# An antibody Fv against an Enterococcus helix-turn-helix regulator

An aspartate stands out at this site, set in a loop just beyond a helix that offers valine and leucine side chains among its lysines. The target is a helix-turn-helix transcriptional regulator from Enterococcus, possibly one domain of it. All structures and binding outcomes here are computed, and none has been measured.

Target: MNSLKKARIEKGLSQKEAAKGIGISYSLLVKLENGLRGASDKNKVKIALFYDSTVQDIFFENSITNGEGVAR

Starting Fv: VH: EVQLVESGGGLVQPGGSLRLSCAASGFTSSILFMHWVRQAPGKGLEWVAYIFDWVNVTSYADSVKGRFTISADTSKNTAYLQMNSLRAEDTAVYYCARRDHNFRSFRSFTNNFYFNYWGQGTLVTVSS VL: DIQMTQSPSSLSASVGDRVTITCRASQSISNRLAWYQQKPGKAPKLLIYSASTLHSGVPSRFSGSRSGTDFTLTISSLQPEDFATYYCQQSRSHPWTFGQGTKVEIK

Folding the sequences together gives this model.
Amino acid sequence: MNSLKKARIEKGLSQKEAAKGIGISYSLLVKLENGLRGASDKNKVKIALFYDSTVQDIFFENSITNGEGVAR
Amino acid sequence: EVQLVESGGGLVQPGGSLRLSCAASGFTSSILFMHWVRQAPGKGLEWVAYIFDWVNVTSYADSVKGRFTISADTSKNTAYLQMNSLRAEDTAVYYCARRDHNFRSFRSFTNNFYFNYWGQGTLVTVSS
Amino acid sequence: DIQMTQSPSSLSASVGDRVTITCRASQSISNRLAWYQQKPGKAPKLLIYSASTLHSGVPSRFSGSRSGTDFTLTISSLQPEDFATYYCQQSRSHPWTFGQGTKVEIK
């Protein structure tokens, strides 16, 4: 379980609830949690702020592989 | 010299509205983020809201959600607090506050929100 | 929401006294605690952040410590300018809650 999914589960939130709180689409959050897409830098900060965490702890600490996304 | 200056306080009846401004100067970073903290007369400090304008993130205390709106105009280096449906319990001195943050990298972003800069405060009195 | 319980609510002390103020968090906040000093009619002033780090320009008689969820502000030798109200604030997660304050009065 990567650090992004762990943060959501520790807050007791569904993916729909978390996506709404973060301000991103449900589809994007699912893809991010499953490692199918990388988050943009702005979305990394939005996610970190929502979880009261850091970009380092969520995206780079334990289970972050190459995070280059499809978008440029 | 870093400076935060609040304005827009005054006397208003319950149900009324006010807009507060917080003008920031002397910061070297173009990234605008700001908190509002209030203090009722003779009482303690209560965090009200914040904005991190660069990423369009806002957050509010439960006591003000749906009634207050925080916004920013980065070109004027100014944050605003629109206060609607005011109640007697909203009577307070309102401070804008922030930490010194030379945020240059998304990886160096920290979630440690203490306040080393404060404005002088502006008084809002909600009374009949 | 994280509750910050500050004690005592007030105390009386003399110049030269050692003063200790405590703040307890309702859950773990790591070292994410700040201390402020406020004088009547003035904005709060940051003393300590990250539980024990002294802010620039704050006299060394101020110190902070942590034991679990218990945090302590100590003034090693009280000076006349230290009579004020002191607040803790957790800086870990929103809403960033404050303790109710401790008024330090002249004896």

Numbering is sequential along each chain. Binder residues are marked heavy or light, and the rest belong to the target. Initially, heavy CDR-H2 and CDR-H3 cover Val45 and Leu49, while light CDR-L3 meets Asp52. Each variant is built on and compared with the reference, the best design so far.

## Light H94Y

Carrying light H94Y, the binder is predicted to interact more weakly than the reference. Light His94 hydrogen-bonds to Asp52 through both backbone and side chain. Tyrosine may be too long to preserve that arrangement, but the variant cannot be placed reliably, and the edit is dropped.

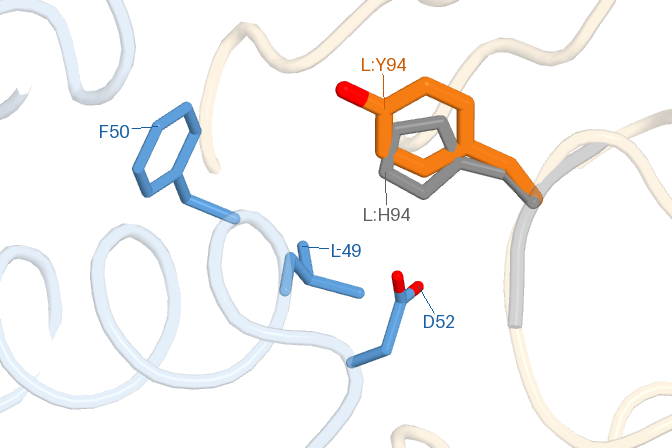
Light H94Y is overlaid on the earlier pose near Leu49, Phe50 and Asp52, with the old side chain gray, the new one orange and target residues blue. Throughout, dashed lines are the polar contacts of just the one model drawn; the text follows the consensus of the predictions, so the two can differ.

## Heavy F106V

The modelled interface after heavy F106V is more stable. Valine keeps the ring's contacts with Asp41 and Val45, while heavy Phe109 gains Val45 and heavy Val57 loses Lys46. The smaller side chain probably lets CDR-H3 settle against the helix. This becomes the reference.

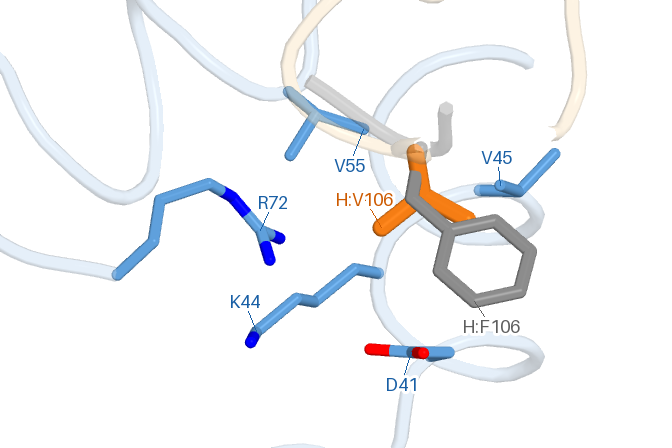
Heavy F106V is shown with Asp41, Lys44, Val45 and Val55.

## Heavy V57E

If you make heavy V57E, predicted binding goes down. Glutamate still lies against Leu49, and heavy Trp54 gains a backbone hydrogen bond to Lys42, but no salt bridge forms with nearby Lys46. An unpaired charge beside leucine is the likely cost, so valine stays.

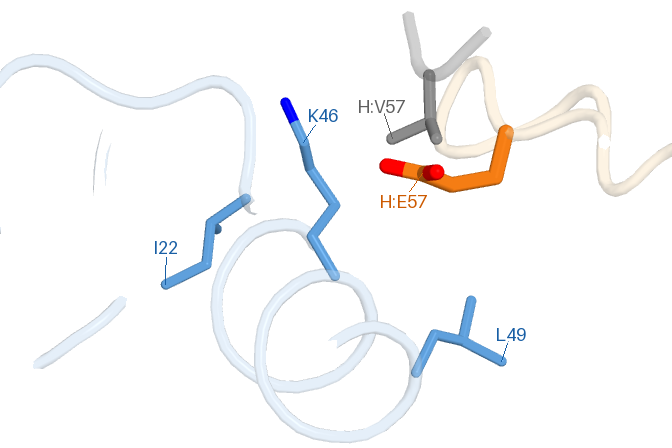
Heavy V57E is shown with Ile22, Lys46 and Leu49.

## Heavy V55Q

If the binder takes on heavy V55Q, its engagement is expected to be severely impaired. Heavy Val55 nestles among Val45, Lys42 and Lys46, where the lysine stems can offer nonpolar surface. A longer, polar glutamine presumably fits badly. No dependable pose emerges, and the reference stands.

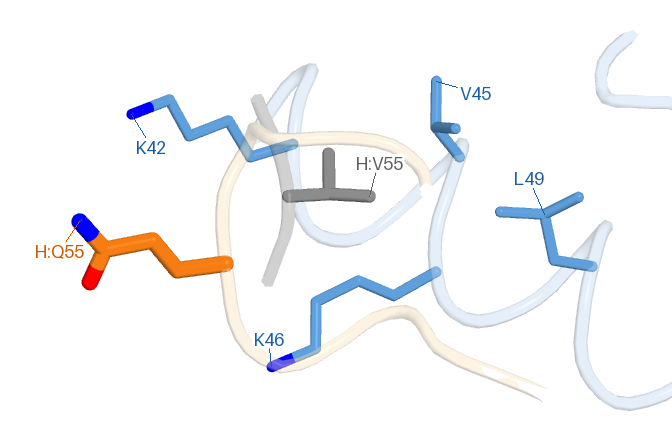
Heavy V55Q is overlaid on the earlier pose beside Lys42, Val45 and Lys46.

## Heavy N111K

Heavy N111K seems, in the prediction, to hurt binding. Heavy Asn111 hydrogen-bonds to the Asp52 backbone and rests along Asp52, Ser53 and Thr54. Lysine retains only a contact with Asp52, without a salt bridge. The pose shifts and light His94 loses a hydrogen bond to Asp52, suggesting that the long side chain disturbs the fit. The edit is discarded.

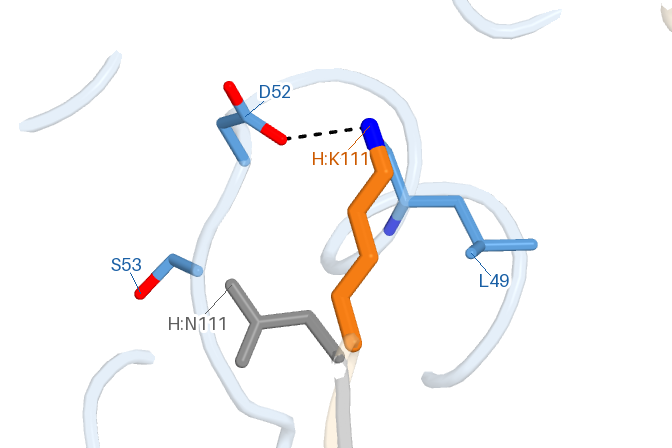
Heavy N111K is shown near Leu49, Asp52 and Ser53, with the old binder laid onto the new pose.

## Light H94K

The light H94K variant has stronger computed binding than the reference. Lysine keeps the backbone hydrogen bond to Asp52, replaces histidine's side-chain bond with a salt bridge, and adds a hydrogen bond to the Leu49 backbone. Its flexible, charged tip apparently reaches both the carboxylate and the end of the helix. It is carried forward.

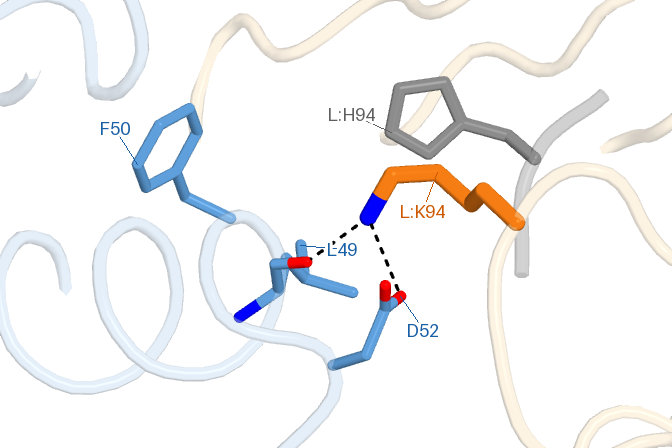
Light H94K is shown with Leu49, Phe50 and Asp52.

## Heavy F33Y

With heavy F33Y, the predicted interaction is far weaker. Heavy Phe33, in CDR-H1, only grazes Leu49, so its contacts hardly explain the loss. The added hydroxyl may crowd neighbouring loops, but there is no trustworthy pose to check. The reference is unchanged.

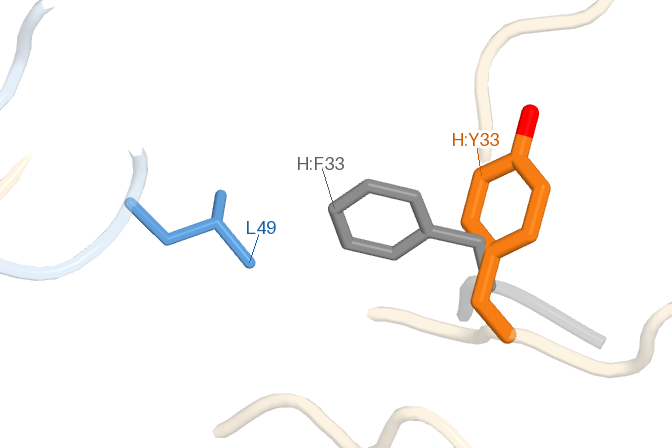
Heavy F33Y is overlaid on the earlier pose beside Leu49.

## Light N31D

After light N31D, the modelled interface is about as stable as before. Neither side chain holds a contact with the target from this CDR-L1 position, so the new charge has no evident partner. Asparagine stays.

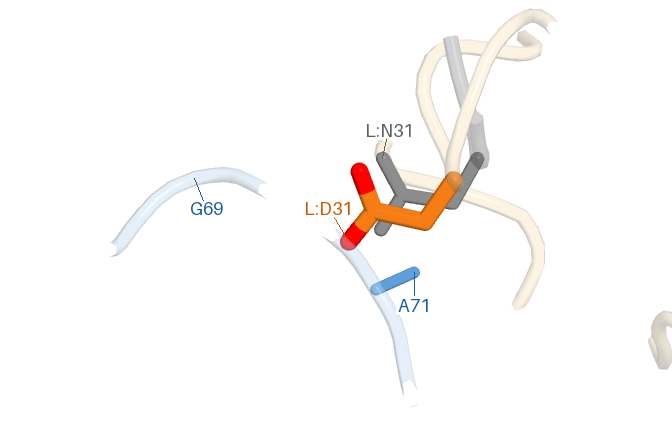
Light N31D is shown with Gly69 and Ala71.

## Heavy W54F, heavy F113P and light K94R

Make heavy W54F, heavy F113P and light K94R together, and predicted binding falls. Heavy Phe54 keeps Lys42 and Val45 but loses Asp41, and heavy Pro113 gives up Leu49. Light Arg94 preserves the Asp52 salt bridge, bonding to the backbone of Phe50 instead of Leu49.

The pose shifts. Heavy Phe33 and Val106 gain packing, but heavy Asn111 leaves Ser53 and Thr54, and light Arg92 loses its bond to the Asp52 backbone. Reduced aromatic cover may matter, though no edit can be singled out. None is kept.

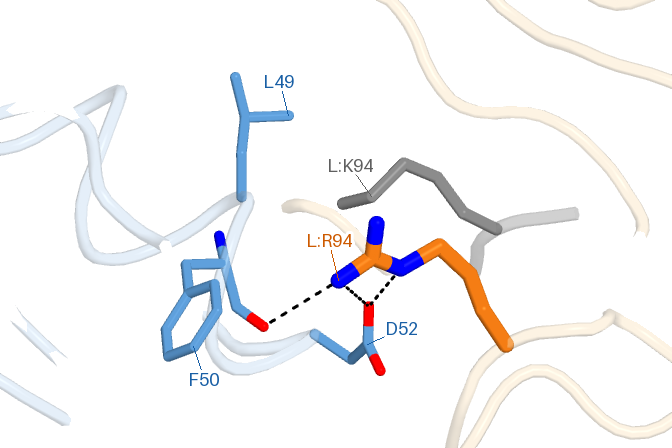
Light K94R is shown with Leu49, Phe50 and Asp52.

## Light R32M

With light R32M, engagement is expected to be roughly preserved. Light Arg32 merely brushes Val70 and Ala71 near the target's C terminus, and methionine makes no lasting contact. Little seems at stake here, and the reference stands.

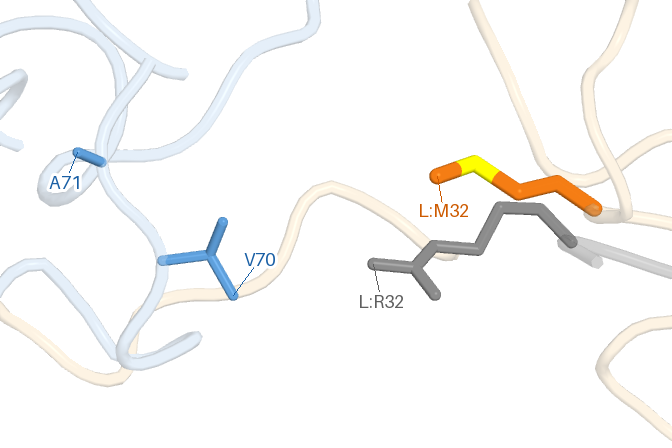
Light R32M is shown with Val70 and Ala71.

## Heavy V55A, heavy T110L and light S93G

Together, heavy V55A, heavy T110L and light S93G are predicted to hurt binding badly. In the reference, heavy Val55 sits against Lys42, Val45 and Lys46, heavy Thr110 skims Thr54, and light Ser93 touches Asp52. Alanine and glycine both remove contacting atoms, but with three edits and no reliable pose the cause is unresolved. All are dropped.

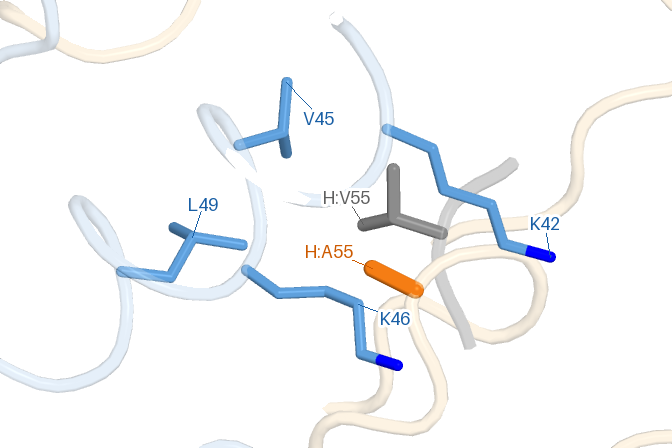
Heavy V55A is shown with Lys42, Val45, Lys46 and Leu49.

## Heavy F52M, V57L and R107W

The variant with heavy F52M, V57L and R107W has weaker computed binding. Heavy Met52 loses Leu49, heavy Leu57 lacks the Lys46 contact that valine makes in this reference, and heavy Val55 slips off Val45. Heavy Trp107 spreads over Lys44, Val55, Gln56, Phe59 and Phe60 but forfeits arginine's hydrogen bond to Gln56. The wider contact apparently fails to offset these losses, and the set is discarded.

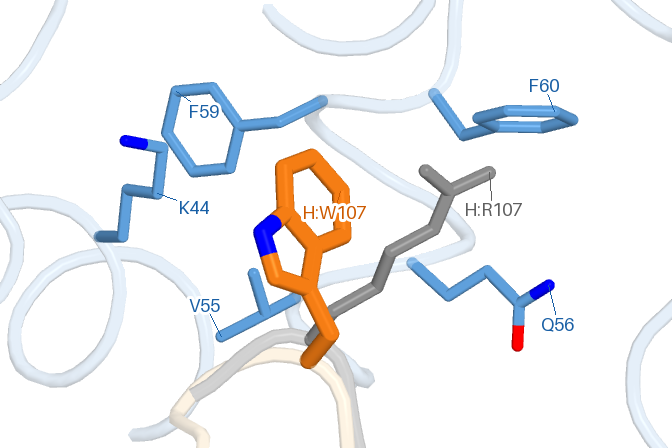
Heavy R107W is shown with Lys44, Val55, Gln56, Phe59 and Phe60.

## Heavy F33L, T110S and N111P

Carrying heavy F33L, T110S and N111P, the binder is predicted to interact more strongly. Heavy Leu33 loses the faint Leu49 contact, and heavy Ser110 meets Glu68 instead of Thr54. Heavy Pro111 gives up the hydrogen bond to the Asp52 backbone and lies against Asp52 and Ser53.

Meanwhile, heavy Tyr50 gains Leu49, and heavy Val106 reaches Lys44 and Val55. Proline may stiffen CDR-H3 in a useful shape, but the credit belongs to the set, which becomes the reference.

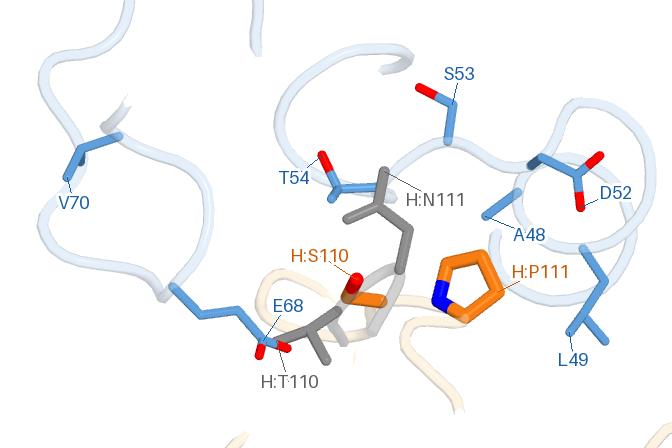
Heavy N111P and T110S are shown with Asp52, Ser53, Thr54 and Glu68.

## Heavy S110D

The modelled interface after heavy S110D is more stable. The side chain trades Glu68 for Thr54, perhaps because like charges steer it toward the threonine. No new hydrogen bond or salt bridge appears, so the contacts explain the gain only partly. The edit is kept.

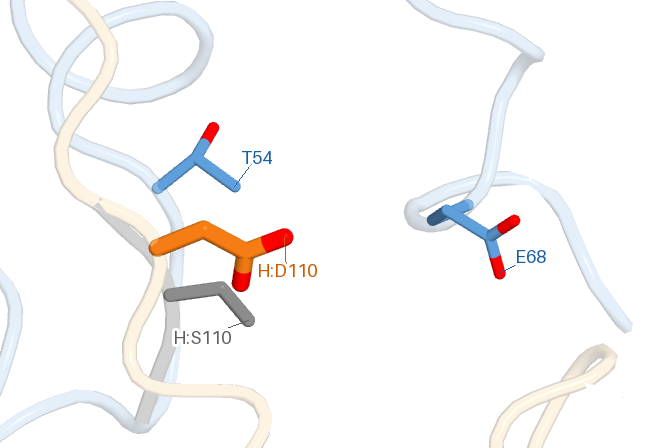
Heavy S110D is shown with Thr54 and Glu68.

## Heavy F109L, heavy P111H and light S28Y

If you combine heavy F109L, heavy P111H and light S28Y, predicted binding drops sharply. Heavy Phe109 covers Val45, Ala48, Leu49 and Val55 and makes a backbone-to-backbone hydrogen bond with Val55, whereas leucine only brushes Val45 and Thr54. Heavy His111 moves onto Ala48, Leu49 and Thr54 and bonds to the Ser53 backbone. Light position 28 stays clear of the target.

Heavy Tyr50 also loses Leu49, heavy Val106 loses Lys44, and heavy Trp54 loses its bond to Lys42. Disrupted CDR-H3 packing is the likeliest cause, though the edits are not separated. None is retained.

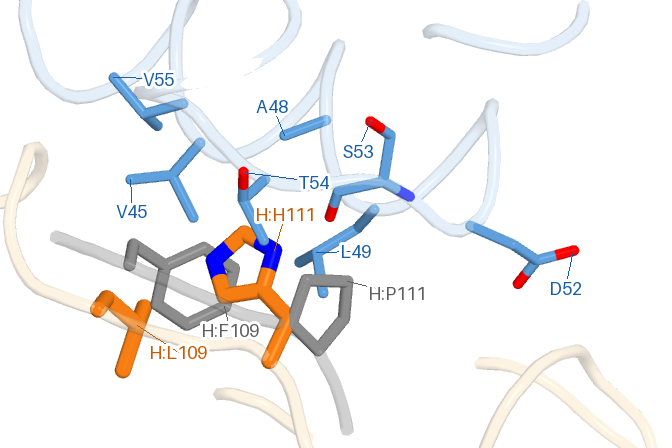
Heavy P111H and F109L are shown with Val45, Ala48, Leu49, Ser53, Thr54 and Val55.

## Light S28T

Light S28T seems not to matter for predicted binding. Neither serine nor threonine keeps contact with the target, so the extra methyl has nothing there to pack against. Serine stays.

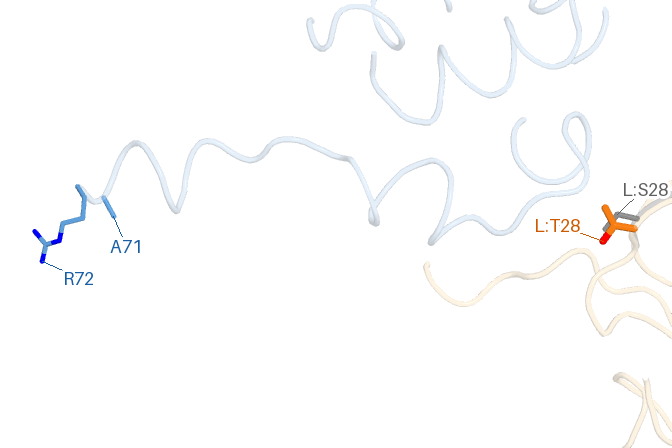
Light S28T is shown with Ala71 and Arg72.

## What the predictions favor

The best design carries heavy F33L, F106V, T110D and N111P with light H94K. Its interface is confidently modelled, and its predicted binding is far stronger than at the start.

Final Fv: VH: EVQLVESGGGLVQPGGSLRLSCAASGFTSSILLMHWVRQAPGKGLEWVAYIFDWVNVTSYADSVKGRFTISADTSKNTAYLQMNSLRAEDTAVYYCARRDHNFRSVRSFDPNFYFNYWGQGTLVTVSS VL: DIQMTQSPSSLSASVGDRVTITCRASQSISNRLAWYQQKPGKAPKLLIYSASTLHSGVPSRFSGSRSGTDFTLTISSLQPEDFATYYCQQSRSKPWTFGQGTKVEIK

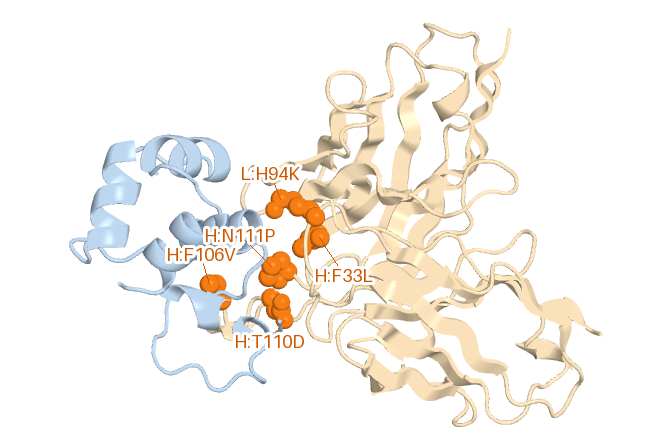
The final complex shows the target in pale blue, the binder in pale orange and side chains that differ from the start as orange spheres.

The predictions favor close nonpolar cover over Val45 and Leu49. Heavy Tyr50, Phe52, Trp54, Phe109 and Phe113 supply the rings, with compact valines at heavy 55, 57 and 106. The individual rings' contributions remain uncertain, since none was edited alone.

Asp52 is best served by lysine at light 94, which pairs with the carboxylate and bonds to the Leu49 and Phe50 backbone, supported by light Arg92 and Ser93. Alongside, the models favor aspartate at heavy 110 and, within the combination tested, proline at heavy 111. Heavy Arg107 and Phe109 add hydrogen bonds to Gln56 and Val55, respectively.

The predictions argue against glutamine at heavy 55, glutamate at heavy 57, lysine at heavy 111, and tyrosine at heavy 33 or light 94. The CDR-L1 edits tested alone offer no computed gain.